Student: The target is a hydrogenase maturation protease from an unclassified Candidatus Omnitrophota bacterium, or possibly one domain of it: MKTLVIGYGNTLRCDDGVGIHVAQEIEKEGFDGVEVRTCQQLHMDLVSEFGDYDRIILADASVDGEEVEMRKIRPTSQNFMASSHHLGPELLLRLSEITHFGEPELYLCMVRGRCFDYGDQLSEEAKGRARSAIGQIKNLIAEGGVTVDARS

The starting minibinder is: SYEAFLERKLRRIKRQRREVKRQMEEMRRKGLAESPRGRALQSRYTLHTTAIELLQSLIAAARAAQ

In silico complex, binder last:
């Protein structure tokens, strides 16, 4: 199984950089079959690479909701219009499906931030939540990497 | 080639969008543009339009790299 982990956000906006931090920690561990990237925001061109991976895991900051939320993305049938700000993960998956670039499993891991002011450091709350998110991502990677143990 | 591969995808998506447009026009003539089916067709048209823009961008990039 080939997995791509992408952390995105703005590291100059405090906890908005937490997705990048999560991705960097995963990269430091060096899992087999896992490629890691970071960027400031997702671009539609990523869709052309969807066929290269079996699974894509997105790490992002959130402003509300659960402290850490991991969910598998499904295409939505009701609202394909992008927000005025950026492409949503649902749209990327839907685009990949109709263009036939690929059908990877797509996950979004959101880490709730506390601070989004100017600053290049994560809050202590975001660091703690990031550790939990990293654990969940590791579990997901291990689940996909598990094979039937051969006796030889 | 990768450019030819992208162009085949683009032609297919353009055909699909034309069919969606035809169905949208039929729904409009029936006064059903704002029905659940009419709105679903609008969403499909938007999705296909976005896919066309993506493919055109990728084709342009492929040509510039030659």

All structures and binding effects here are computed rather than measured.

Binder Leu47, in helix 2, rests against the target's Arg94, Leu95 and Ile98. Would L47A leave binding unaffected?

Tutor: Yes, predicted binding is essentially unaffected, so the parent sequence stays. Alanine only grazes those residues, while small shifts bring binder Ile13 against target Thr99 and binder Arg44 near the like-charged target Arg94. Leucine's bulk seems dispensable here.

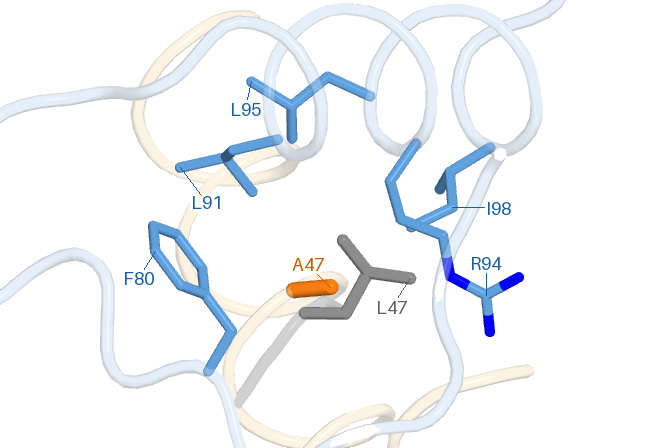
L47A beside target Arg94, Leu95 and Ile98, with the old side chain gray, the new one orange and target residues blue. Throughout, dashed lines are the polar contacts of just the one model drawn; some don't hold up in repeat predictions, and the text doesn't count them.

Student: Binder Leu58, further along helix 2, touches target Asp45, Ser48 and Phe101. How does L58V affect the favourability of binding?

Tutor: Predicted favourability falls sharply, and no reliable bound arrangement emerges. Valine is shorter and branches next to the backbone, so it may reach the target poorly and suit the helix less well.

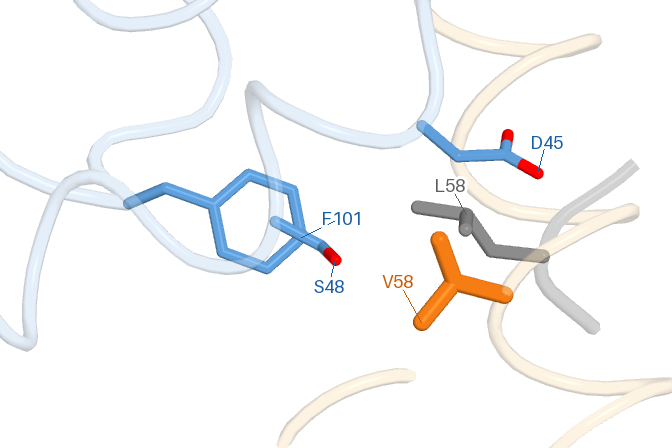
L58V with target Asp45, Ser48 and Phe101.

Student: In helix 1, binder Lys9 hydrogen-bonds to the backbone of target Thr99 and His100 and lies against Phe101. True or false: with K9L, the binder no longer binds as well as the parent sequence.

Tutor: True, it is predicted to bind far less well, with no dependable placement on the target. Leucine offers a greasy surface but cannot donate side-chain hydrogen bonds, which probably matter here.

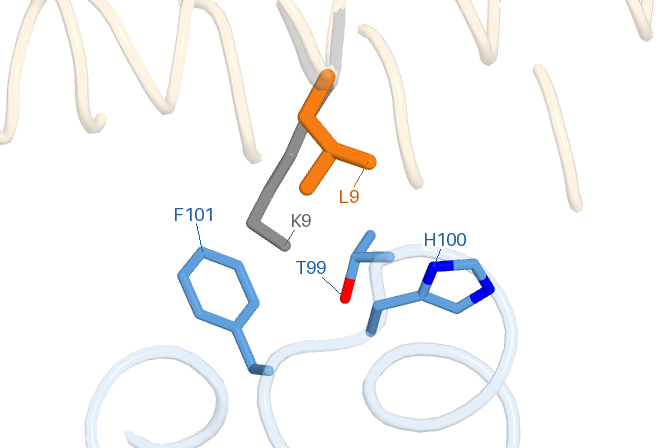
K9L laid onto the parent's pose, with target Thr99, His100 and Phe101.

Student: Binder Leu54, in helix 2, nestles against target Met44 and Val47. Is L54E an upgrade?

Tutor: No, it's a large predicted downgrade, and the position of the binder becomes uncertain. Burying a carboxylate against nonpolar residues is likely costly, and nearby target Asp45 may repel it.

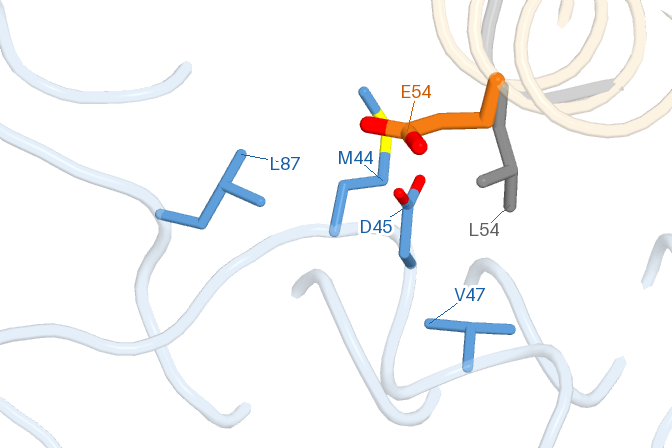
L54E laid onto the parent's pose, with target Met44, Asp45, Val47 and Leu87.

Student: Back to binder Leu58, against target Asp45, Ser48 and Phe101. Does L58R weaken or strengthen the association?

Tutor: Neither, in the prediction, so leucine stays. Arginine still touches Asp45 and Ser48, and forms a salt bridge with Asp45 that may offset its lost contact with Phe101. Unlike valine, both leucine and arginine have reach and sit comfortably in a helix.

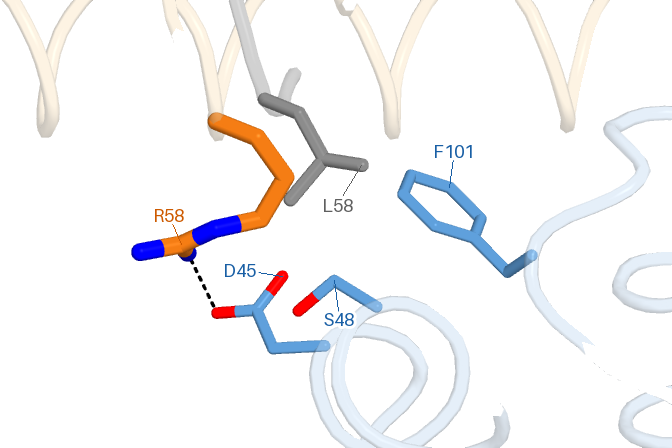
L58R with target Asp45, Ser48 and Phe101.

Student: Binder Arg12, in helix 1, hydrogen-bonds to the backbone of target Ile98 and Thr99, and both bonds to and leans on His100. What does R12N do to the strength of the complex?

Tutor: It weakens the modelled complex. Asparagine makes no lasting contact with the target. It can form hydrogen bonds, but is probably too short to span the gap.

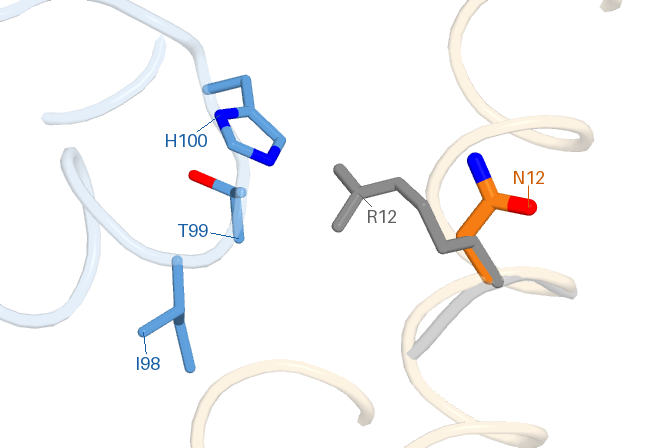
R12N with target Ile98, Thr99 and His100.

Student: Would R12M, replacing that same hydrogen-bonding arginine, leave binding unaffected?

Tutor: No, binding is expected to drop. Methionine reaches target His100 and rests on it, but the hydrogen bonds are gone. Length without a polar, positively charged tip seems insufficient.

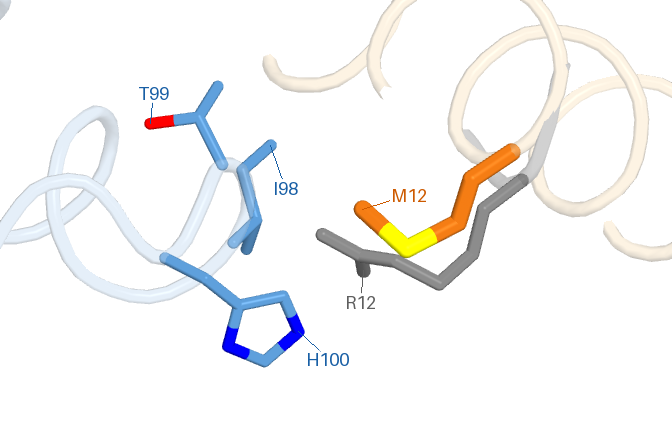
R12M with target Ile98, Thr99 and His100.

Student: Binder Ala51, in helix 2, sits against target Ile98. How does A51Y affect the favourability of binding?

Tutor: It goes down steeply in the prediction, which finds no convincing way to dock the binder. The helix probably lies too close to the target here to admit an aromatic ring.

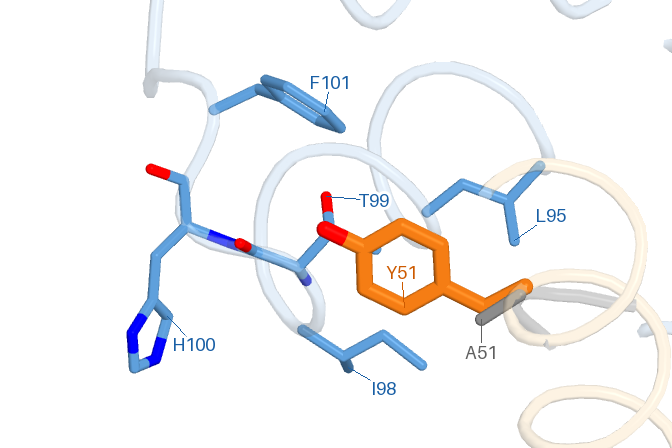
A51Y laid onto the parent's pose, with target Leu95, Ile98, Thr99 and Phe101.

Student: Binder Leu47 again, on target Arg94, Leu95 and Ile98. True or false: with L47M, the binder no longer binds as well.

Tutor: False; it is predicted to bind about as well, and the parent sequence stands. Methionine keeps those contacts and reaches target Leu91, while binder Ala51 loses touch with Ile98. A flexible nonpolar chain seems to fit without adding anything overall.

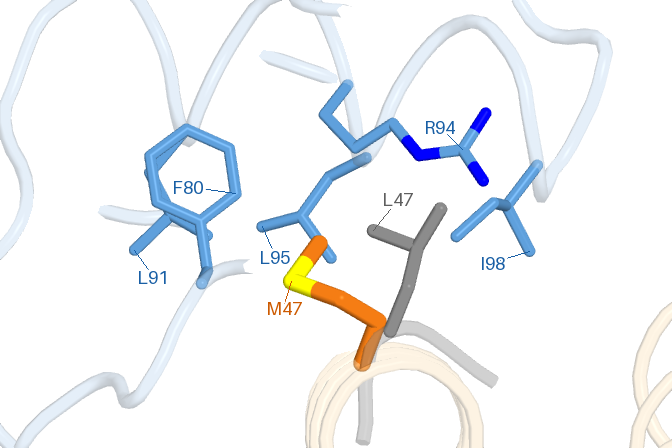
L47M with target Leu91, Arg94, Leu95 and Ile98.

Student: Is L47W, at that same leucine, an upgrade?

Tutor: No, it's a predicted downgrade. Tryptophan keeps leucine's partners, adds target Phe80 and Leu91, and hydrogen-bonds to the backbone of Gln78. Binder Leu55 picks up target Thr99, while binder Ala51 loses Ile98. The contacts don't explain the drop, since methionine also costs that Ala51 contact, but the rigid ring may strain the fit.

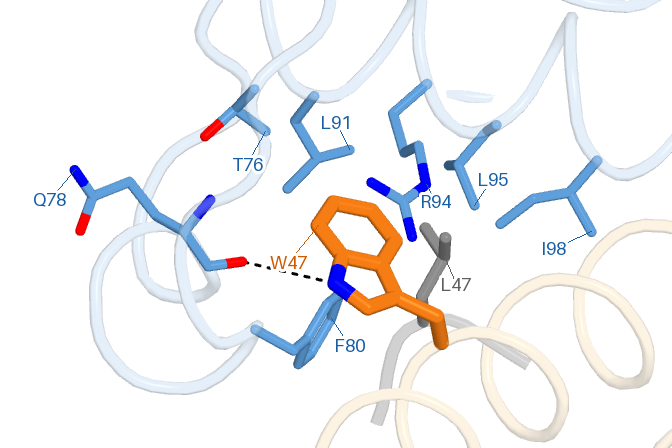
L47W with target Gln78, Phe80, Leu91, Arg94, Leu95 and Ile98.

Student: Binder Lys9 bonds to the target backbone at Thr99 and His100 and touches Phe101. Does K9T weaken or strengthen the association?

Tutor: It greatly weakens the predicted association, leaving no trustworthy pose. Threonine has a hydroxyl, but little reach and no charge. Together with K9L, this suggests that the site needs lysine's long chain and charged donor group.

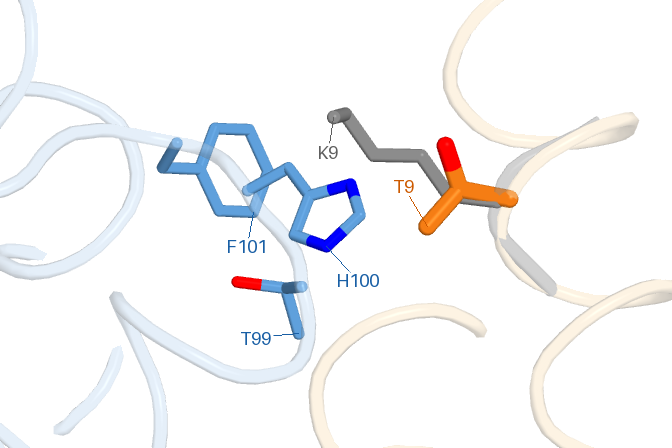
K9T laid onto the parent's pose, with target Thr99, His100 and Phe101.

Student: Binder Tyr2, at the start of helix 1, only brushes target Ser48 and Phe101. What does Y2R do to the strength of the complex?

Tutor: It strengthens the modelled complex, so this variant becomes the parent sequence. Arginine has no persistent target contact, so the contacts don't account for the gain. A charged side chain may simply suit this exposed edge better.

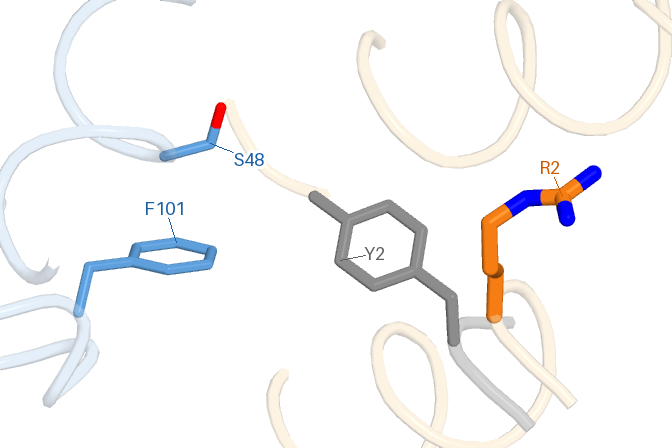
Y2R with target Ser48 and Phe101.

Student: With Y2R in place, consider binder Arg12 and its bonds to target Ile98, Thr99 and His100. Would R12K leave binding unaffected?

Tutor: Yes, predicted binding is about the same, and arginine stays. Lysine keeps a hydrogen bond to His100, though not those to the backbone. Given asparagine and methionine, a long, positively charged donor appears to be what counts.

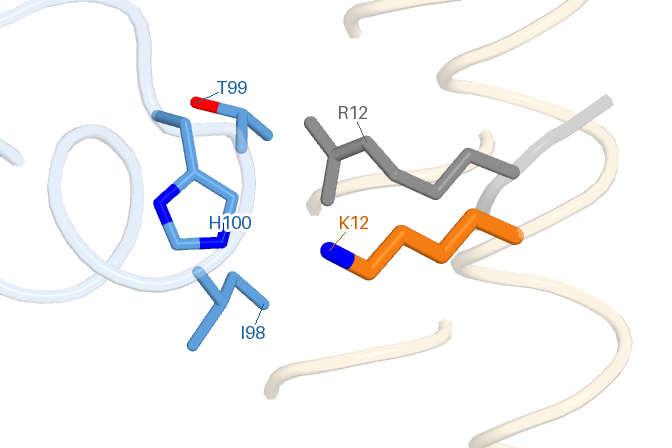
R12K with target Ile98, Thr99 and His100.

Student: How is the favourability of binding affected by L47Q, where binder leucine meets target Arg94, Leu95 and Ile98?

Tutor: The computed favourability goes down. Glutamine touches only Arg94, although binder Ile13 gains target Thr99. Since alanine is tolerated, lost packing alone is an unlikely cause; a polar amide may be unwelcome beside this greasy patch.

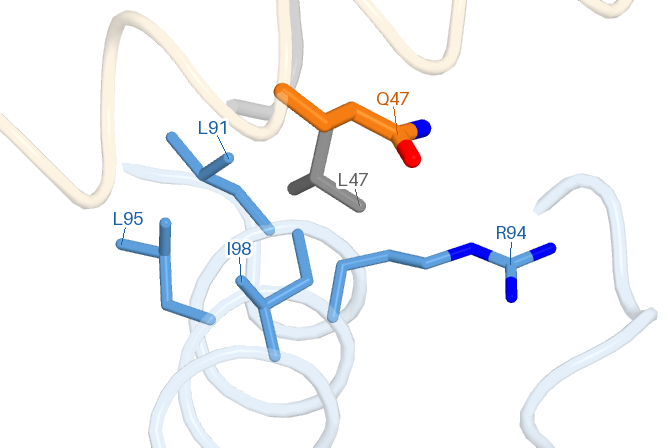
L47Q with target Leu91, Arg94, Leu95 and Ile98.

Student: Binder Ala51 lies against target Ile98. True or false: with A51T, the binder no longer binds as well as the parent sequence.

Tutor: True, predicted binding is much poorer, and no credible complex forms. Even a modest enlargement fares badly, as tyrosine does, which points to a tight space. Threonine is also less suited to a helix.

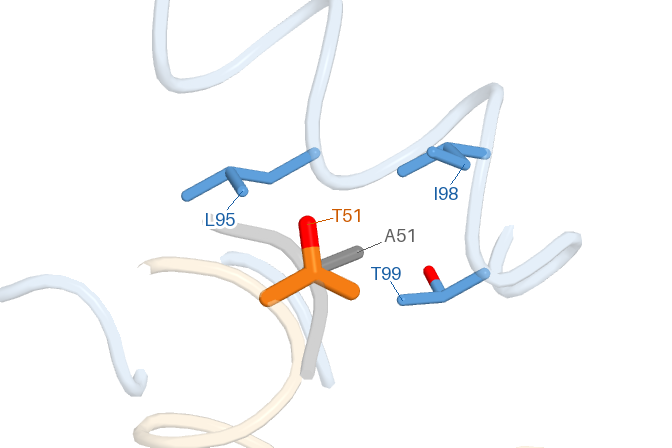
A51T with target Leu95, Ile98 and Thr99.

Student: Is L47V an upgrade on the binder leucine and its packing against target Arg94, Leu95 and Ile98?

Tutor: No, it's a downgrade in the prediction. Valine touches Phe80, Arg94 and Ile98 but loses Leu95. Smaller alanine is tolerated, so the likelier trouble is valine's branching beside the helix backbone.

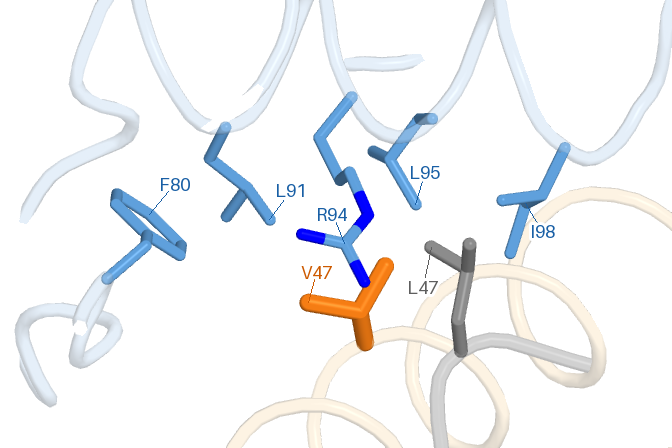
L47V with target Phe80, Arg94, Leu95 and Ile98.

Student: Binder Arg44, in helix 2, has no regular contact with the target. Does R44E weaken or strengthen the association?

Tutor: It strengthens the predicted association, and the change is kept. Glutamate makes no steady contact either, so the reason is uncertain. Binder Arg44 comes near target Arg94 in the L47A variant, so reversing its charge may turn repulsion into a loose attraction.

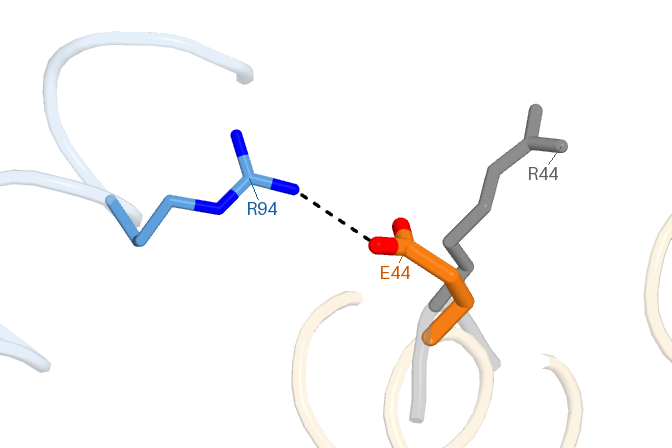
R44E with target Arg94.

Student: Which design is best overall?

Tutor: The one carrying Y2R/R44E, which has a confidently modelled interface and is predicted to bind far better than the start: SREAFLERKLRRIKRQRREVKRQMEEMRRKGLAESPRGRALQSEYTLHTTAIELLQSLIAAARAAQ

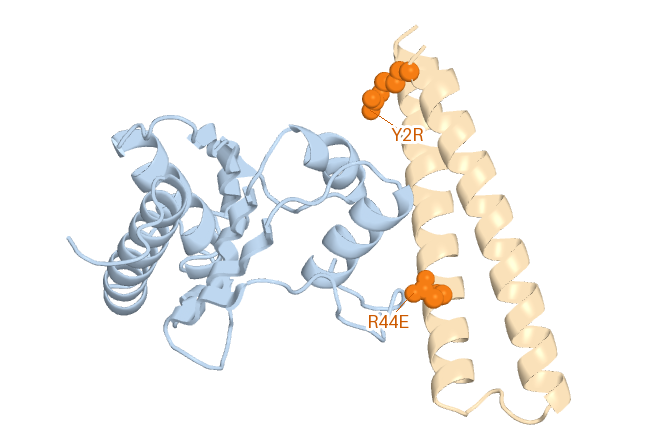
The whole final complex, with the target pale blue, the binder pale orange and the side chains that differ from the start as orange spheres.

Student: What does this target want from a binder?

Tutor: The predictions favor long, positively charged donors on helix 1, facing the target from Ile98 to Phe101: lysine at binder position 9, and arginine or lysine at 12. Short or nonpolar replacements are best avoided at both.

On helix 2, they favor tiny alanine at 51 against target Ile98, nonpolar leucine rather than glutamate at 54 against target Met44 and Val47, and leucine or arginine rather than valine at 58. Position 47 accepts leucine, methionine or alanine, but fares worse with tryptophan, glutamine or valine. Binder Leu6, Ile13, Thr50 and Leu55 also pack against the target, though their preferences are untested.

The predicted gains come from outside these contacts, with arginine at binder position 2 and glutamate at 44. That favors preserving the close-fitting core and adjusting the charges around its edge.